# A minibinder at the surface of rare lipoprotein A

The surface that this binder covered on rare lipoprotein A, a protein from Pseudomonadota, was chemically mixed. It included neighbouring phenylalanines on a helix, stretches of strand, a glycine-rich loop, and scattered acidic and basic side chains. The binder, 92 residues long, met it with three helices. All structures and binding effects described here were predicted by a model and should not be taken as experimental results.

Target sequence: MGLPVSGLASTYSDFFINKMTASGDIYTHAGFTAALLPRERWREVPLGTKLKLTYQGRSVIVKVNDRGAGDGSMARVLDLSRAAYASLTGIPLSAITDKTAGIINLQSIVIVPPNSALGPVSK

Starting binder sequence: GPTREVIDAFIEAFAEKDGFMIGRIFFSFARGQGYSEDEIDEASEYVEPVKDALFKTVEELFKRLDELVEFLKDPDLEEVVKEVKEFIRQNQ

Predicted complex (target, then binder):
């Protein structure tokens, strides 16, 4: 796979609420989803693929349901749903705003089986 | 016509010179218009020069916006670009 084992992730802004993703899903902040970046990776990871993401000792399982252009580099790998970002950072979902959301460096990105449950991974 | 929400999102992204956000908004816009993933992938080649031009002259930026509009020939995008250009002219 062309999917890197780590990389930078951002999160969706309020603008995207109720907008269609590449898979035809409707984006919500509450889902556990991600967009794959940049376009060079779009065909290497099928829509629907589930990933386990790890940041600072927290893990979350997301479904790749969207695609984005990226920032002109290969370092930005994912845009995370707000809930996935909240889970990884430990910041309550309600406390995250478009102004406060930052870029995080994911320590691990791993493809997991299709039957994996979405959401935070308990230890 | 394009929604005020879409127009305002693009204007904000251009005002902040946020090329990453311009790309994200463009893809969301195009998916909402019904373009295929292949069409969007092709259109992205015209979005990248717009992002590059954010830090060049206004004339270069407008040129790249016009090329994107000419490629896609989407009337809603044409209206968005008119609004973005007017904002930029007023804030030079």
């Amino acid at each position: 796979m062309g999917l890197p084992v780590s990389g930078l992730a951002s999160t969706y802004s309020d603008f995207f609420i109720n907008k269609m993703t590449a898979s035809g899903d409707i984006y919500t902040h509450a889902g556990f989803t991600a967009a794959l970046l940049p376009r060079e990776r779009w065909r290497e990871v099928p829509l629907g693929t589930k990933l386990k993401l790890t940041y600072q000792g927290r893990s979350v399982i997301v479904k790749v349901n969207d695609r984005g252009a990226g920032d002109g580099s290969m370092a930005r790998v994912l845009d995370l749903s707000r809930a996935a970002y909240a889970s990884l950072t430990g910041i309550p979902l309600s406390a995250i705003t478009d102004k406060t959301a930052g870029i995080i460096n994911l320590q691990s990105i791993v493809i997991v089986p299709p039957n994996s449950a979405l959401g935070p991974v308990s230890k | 016509g394009p929604t005020r929400e879409v127009i305002d999102a693009f204007i904000e992204a251009f005002a902040e010179k946020d090329g990453f956000m311009i790309g994200r908004i463009f893809f969301s816009f195009a998916r909402g218009q019904g373009y295929s993933e292949d069409e969007i992938d092709e259109a992205s080649e015209y979005v990248e020069p717009v992002k590059d031009a954010l830090f060049k002259t206004v004339e270069e930026l407008f040129k790249r916006l016009d090329e994107l509009v000419e490629f896609l020939k989407d009337p809603d995008l044409e209206e968005v670009v008119k609004e973005v250009k007017e904002f930029i002219r007023q804030n030079q």

Each mutant was made from, and compared with, the best design up to that point, called the reference. The starting binder was the first reference.

## Helix 2 and the target's phenylalanines

The binder was first changed by M21V and R24K, both in helix 2, with no net effect on predicted binding. Its Met21 had rested against the target's Phe16, whereas the shorter valine found no steady partner. Lys24 kept the arginine's contact with target Phe16 and its salt bridge to Asp79, but lost a hydrogen bond to the backbone of Thr11. The bond from binder Ser44 to target Arg39 also disappeared. These losses seemed tolerable, perhaps because position 24 stayed long and positive. Neither mutation was kept.

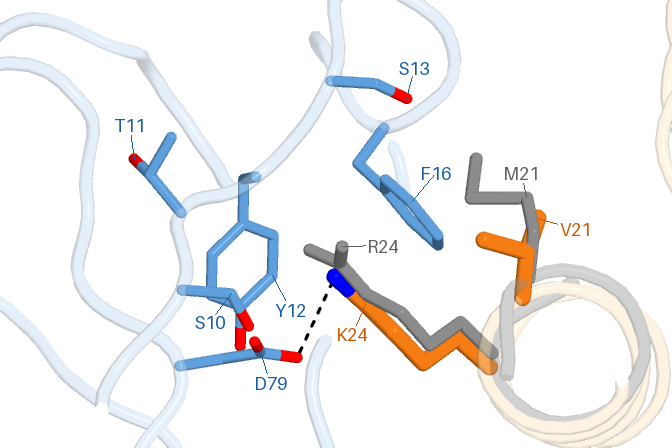
R24K and M21V are shown near target Thr11, Tyr12, Phe16 and Asp79, with old side chains in gray, new ones in orange and target residues in blue. In every panel, a dashed line is a polar contact in that particular model; the text counts only contacts that most of the models share.

Against the target, the R24Y and E48W mutant was predicted to perform far worse than the reference. It could not be placed on the target with confidence, so its contacts were unknown. Tyrosine lacks the charge that had paired with target Asp79, while tryptophan added bulk in helix 3, where Glu48 had only grazed target Ala69. Either could have been responsible, and both were dropped.

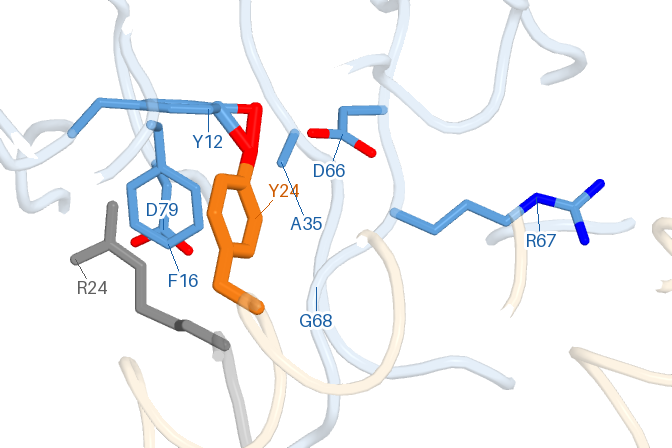
R24Y is shown with target residues including Tyr12, Phe16, Asp66 and Asp79.

With I25S and E48W, the binder's modelled hold loosened greatly, and no reliable bound arrangement emerged. Ile25 in helix 2 had lain against target Phe15, and a small polar serine would cover that ring poorly. However, this mutant shared E48W with the previous one, so the tryptophan might have explained both results. The reference stayed as it was.

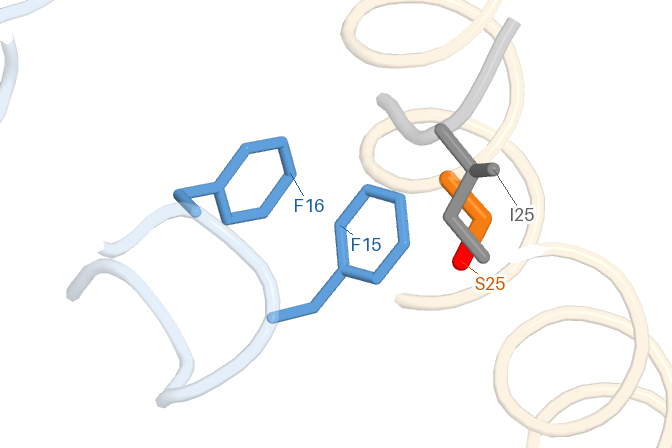
I25S is shown beside target Phe15 and Phe16.

## Around the target's Ala22, Asp66 and Phe15

The A9Q and R31K mutant looked like a large step backward in predicted binding, and its position on the target was uncertain. In the reference, Ala9 of helix 1 sat against target Phe15. Arg31 of helix 2 lay along target Thr21 and Ala22, formed a salt bridge with Asp66 and hydrogen-bonded to the backbone of Arg67. With separate patches altered together, this discarded mutant could not by itself show which mattered.

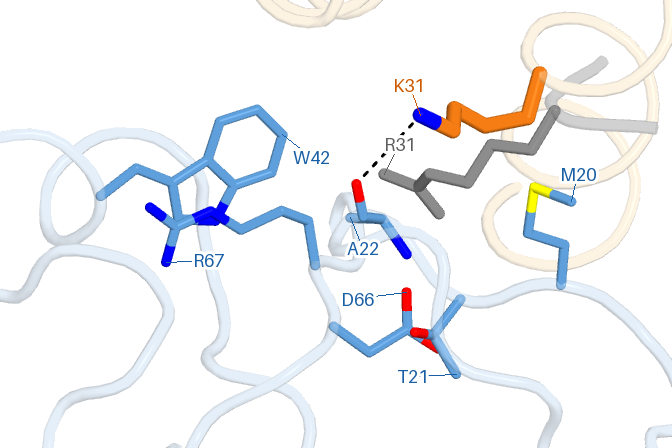
The R31K mutation of the double mutant is shown with target Thr21, Ala22, Asp66 and Arg67.

For R31K alone, the prediction was a binder likely far looser than the reference, again with no trustworthy placement. This apparently conservative mutation was thus damaging even without A9Q, and it was rejected. Lysine keeps the charge but lacks arginine's flat, branched guanidinium group, which may have been needed to engage target Asp66 and the Arg67 backbone together.

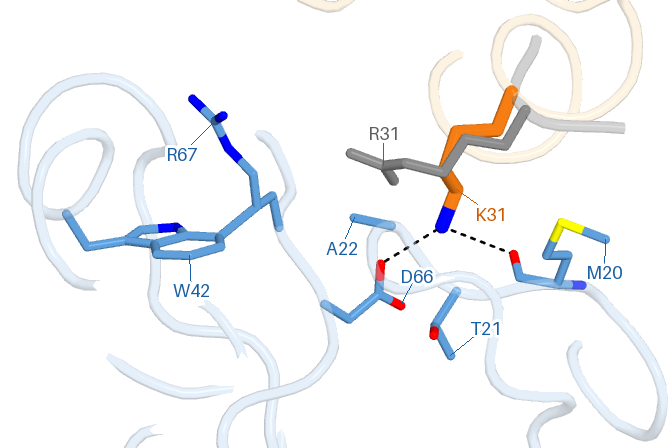
R31K is shown among target Met20, Thr21, Ala22, Trp42, Asp66 and Arg67.

Changing the binder by R31Q impaired its predicted binding. Gln31 still touched target Ala22 and made a hydrogen bond to the backbone of Met20, but gave up the contacts with Thr21, Asp66 and Arg67. Other contacts shifted too: binder Arg24 gained contact with target Tyr12, for example, while binder Glu37 lost target Ala22. Neutral glutamine cost less than lysine had, which suggested that shape and hydrogen bonding mattered here and that charge alone was insufficient. Arg31 was retained.

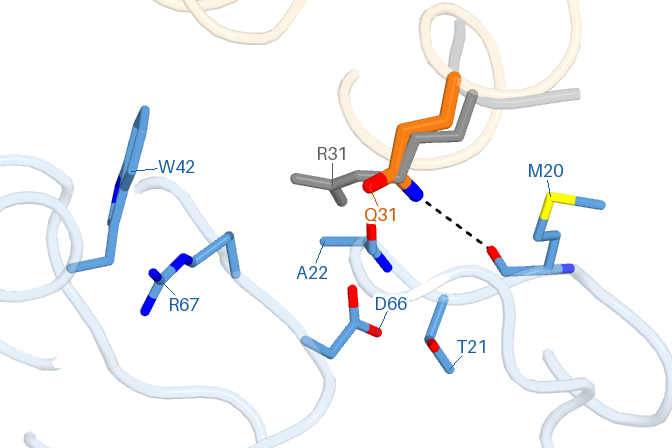
R31Q is shown with target residues including Met20, Ala22, Asp66 and Arg67.

## Helix 1 and the flanks of the interface

The A9I mutant performed far worse than the reference in the predictions, and no bound position could be assigned with confidence. Alanine's methyl group had already reached target Phe15, so a larger, branched side chain probably crowded the ring. Extra hydrophobic surface helps only where there is room for it. The binder kept Ala9.

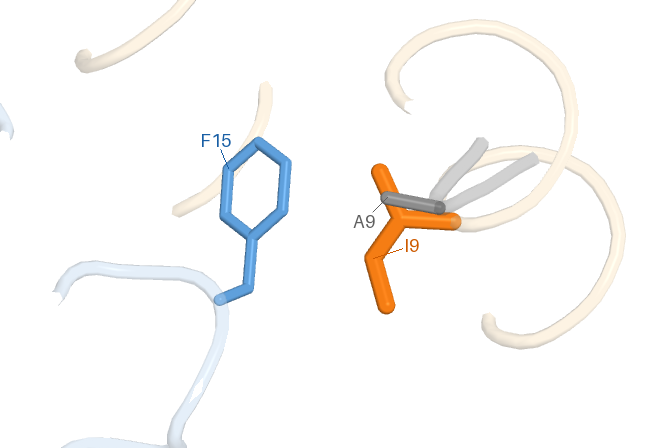
A9I is shown next to target Phe15.

With E5L and A9V, the computed hold on the target weakened sharply, leaving no dependable model of the complex. Binder Glu5 had both leaned on target Phe15 and formed a salt bridge with Lys19, a pairing that leucine cannot make. Valine also added branching one helical turn away. Lost charge, crowding or both could have contributed, and neither mutation went forward.

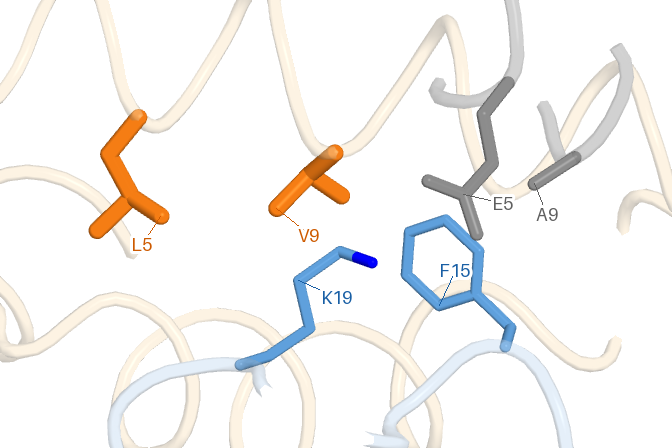
E5L and A9V are shown near target Phe15 and Lys19, with the mutant laid onto the earlier design's pose.

The V6F and F20Y mutant looked like an improvement in predicted binding. In helix 1, Phe6 kept valine's contact with target Phe15 and also reached Lys19. In helix 2, Phe20 had lain against target Leu37, Gly70, Asp71 and Arg76. Tyr20 stayed against all but Leu37 and added hydrogen bonds to Ser10, Arg76 and Asp79, although binder Arg24 lost its bond to the target's Thr11 backbone. A hydroxyl plausibly suited this polar patch, and the larger side chain at position 6 covered more surface, but their contributions were not separated. This mutant became the reference.

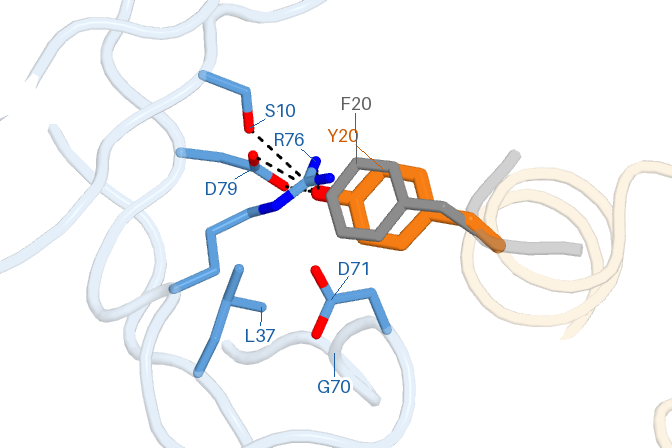
F20Y is shown among target Ser10, Leu37, Gly70, Asp71, Arg76 and Asp79.

For E5Y with E45N, the computed outcome was a binder likely much looser than the new reference. Tyr5 lost the salt bridge to target Lys19 and only brushed Phe15. In helix 3, Asn45 gained a hydrogen bond to target Arg39, which Glu45 had scarcely touched in this reference. The contacts pointed to position 5 as the likelier cause, without proving it. Both mutations were set aside.

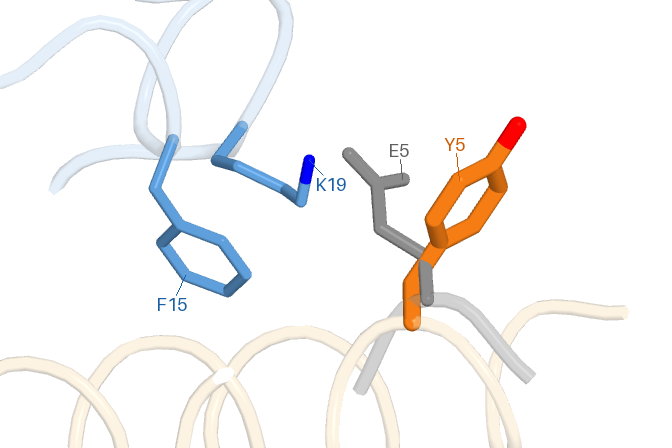
E5Y is shown beside target Phe15 and Lys19.

## Helices 2 and 3, from the target's Arg39 to its glycine-rich loop

The binder was next changed by M21W and D41V, and a large impairment of predicted binding followed. Trp21 touched target Phe16 as methionine had. Asp41 in helix 3 had formed a salt bridge with target Arg39 and rested on Trp42, whereas valine made only marginal contact with Arg39. Binder Phe27, Arg31 and Ser44 also lost contacts with target Gly68, Arg67 and Arg39, respectively. Removing an acid opposite an arginine was a plausible cause, though the tryptophan's bulk could not be excluded. The reference was unchanged.

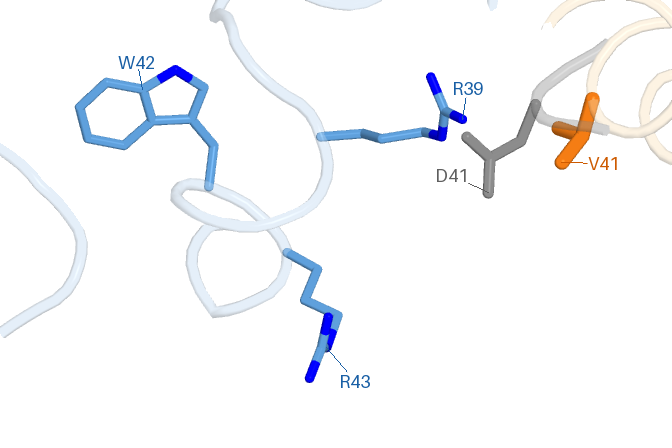
D41V is shown with target Arg39, Trp42 and Arg43.

Against the target, the F27Q mutant was predicted to perform far better than the reference. Phe27 in helix 2 had lain across target Trp42, Gly68 and Ala69. Glutamine gave up Trp42, stayed against Ala69 and hydrogen-bonded to the backbone of Gly68. Glycine leaves its backbone accessible, so a slim polar side chain may have matched this loop better than a ring that cannot form ordinary hydrogen bonds.

The neighbours adjusted as well. Binder Arg24 now reached target Gly68 and Ala69, and binder Tyr20 exchanged Gly70 for Ala69, suggesting a closer fit against that part of the loop. The gain came despite lost hydrogen bonds from binder Arg31 and Ser44 to the target's Arg67 backbone and Arg39. F27Q joined V6F and F20Y in the reference.

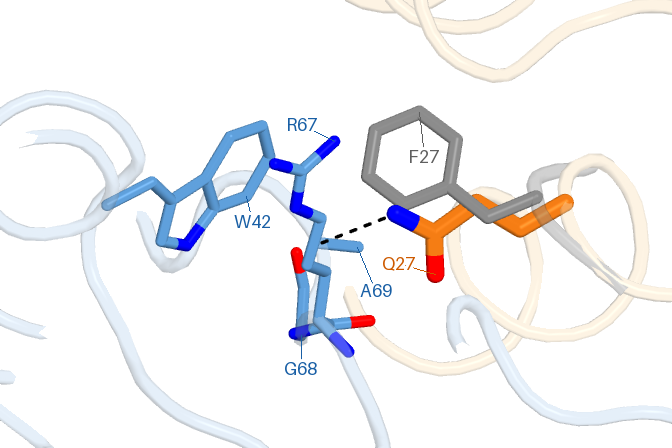
F27Q is shown with target Trp42, Arg67, Gly68 and Ala69.

With R24A and Q27K, the modelled hold slackened greatly, and the mutant could not be positioned reliably. By this stage, binder Arg24 formed salt bridges with target Asp66 and Asp79, hydrogen-bonded to Tyr12, and nestled among Tyr12, Phe16, Gly68 and Ala69. Alanine could supply little of that, and lysine replaced the amide bonded to the Gly68 backbone. A positive charge one turn along the helix apparently did not compensate. Neither mutation was adopted.

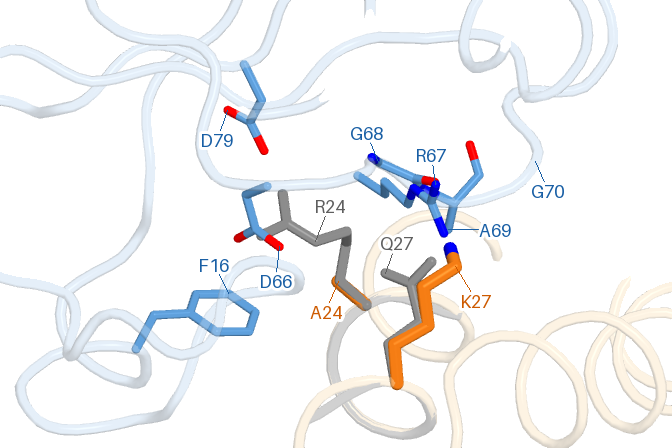
R24A and Q27K are shown near target Phe16, Asp66, Gly68, Ala69 and Asp79, with the mutant laid onto the earlier design's pose.

The R24E and S28W mutant looked like a major setback for predicted binding. Glu24 still touched target Phe16 and bonded to the Ala69 backbone, but the salt bridges were gone, and its charge was probably unwelcome near the target's aspartates. Binder Ser28 had sat against target Phe16, whereas Trp28 lay on Phe15 and Lys19. Meanwhile, binder Phe6 lost both of those partners and Glu5 lost Phe15, as though the tryptophan had displaced helix 1. New contacts elsewhere, including binder Gln27 against target Trp42, did not make up the difference, and the mutant was dropped.

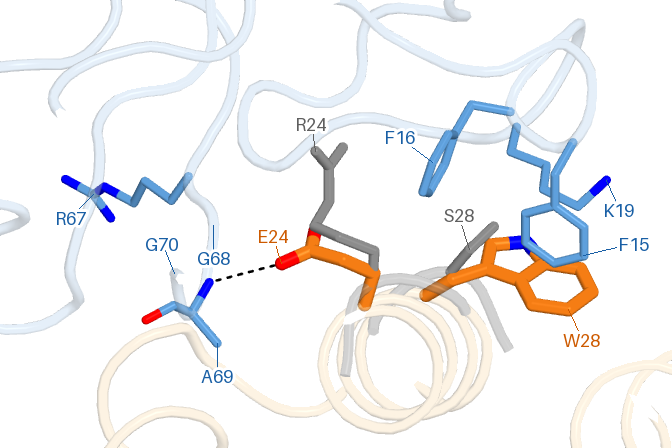
R24E and S28W are shown with target Phe15, Phe16, Lys19 and the loop from Arg67 to Gly70.

## Helix 1 against the target's Phe15 and Lys19

For F6M with A9V, the prediction was a binder likely looser than the reference. Met6 kept contact with target Phe15 but no longer reached Lys19. Val9 also touched Phe15, while binder Ser28 shifted from target Phe16 to Phe15. Valine could therefore be accommodated at position 9 in this setting, though perhaps at some cost to the fit. Its effect could not be separated from the loss of the ring at position 6, and neither mutation was kept.

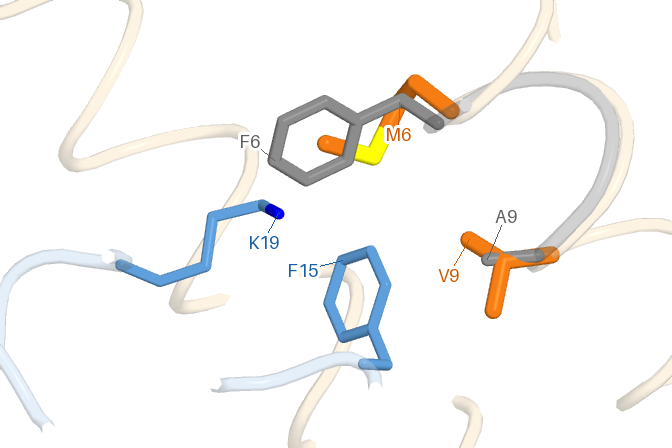
F6M and A9V are shown beside target Phe15 and Lys19.

The binder was changed by E5V alone, and its predicted binding was impaired. Valine lost the salt bridge and only skimmed target Phe15 and Lys19, while binder Ser28 lost contact with target Phe16. Glutamate probably suited this site because its carbon chain could rest on the ring while its carboxylate met the lysine, a reading consistent with the mutants containing E5L and E5Y. Glu5 stayed.

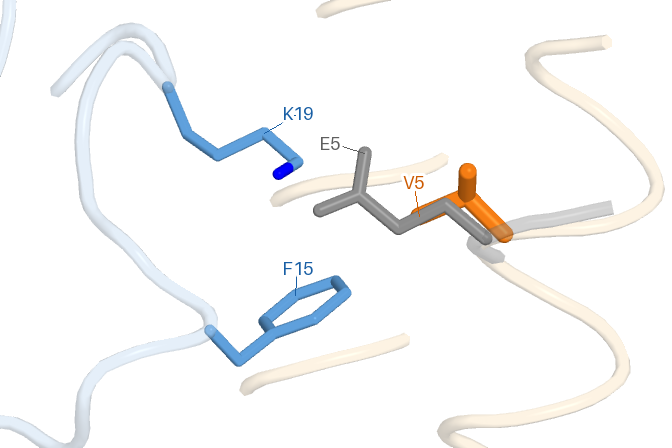
E5V is shown near target Phe15 and Lys19.

## The interface as a whole

The best design overall carried V6F, F20Y and F27Q. It ranked far above the starting binder in predicted binding, and its interface was modelled with confidence.

Final binder sequence: GPTREFIDAFIEAFAEKDGYMIGRIFQSFARGQGYSEDEIDEASEYVEPVKDALFKTVEELFKRLDELVEFLKDPDLEEVVKEVKEFIRQNQ

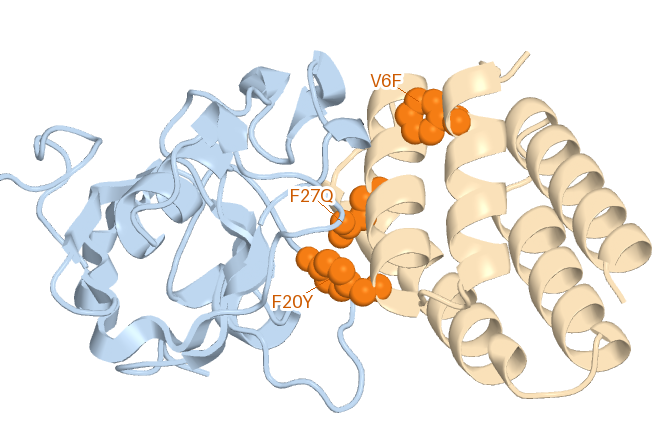
The whole final complex is shown with the target in pale blue, the binder in pale orange and the side chains changed by V6F, F20Y and F27Q as orange spheres.

The predictions favored a binder whose helix 2 carried much of the interface through well-matched polar groups. Single mutations gave the clearest support to glutamine at position 27, against the target's Gly68 backbone, and arginine at 31, against Asp66. Paired mutations pointed to a long positive side chain at 24, facing the target's aspartates, and tyrosine at 20, which retained its hydrogen bond to Asp79 in the final complex.

Around the target's Phe15 and Lys19, the predictions favored glutamate at binder position 5 and a small alanine at 9. Less directly, they supported phenylalanine at 6, a hydrophobic residue at 25, a small one at 28 and, in helix 3, aspartate at 41 opposite target Arg39. They argued against adding bulk at 9 or 28, removing the acids at 5 or 41, neutralizing or reversing the charge at 24, leaving phenylalanine at 27, and treating lysine as a substitute for arginine at 31.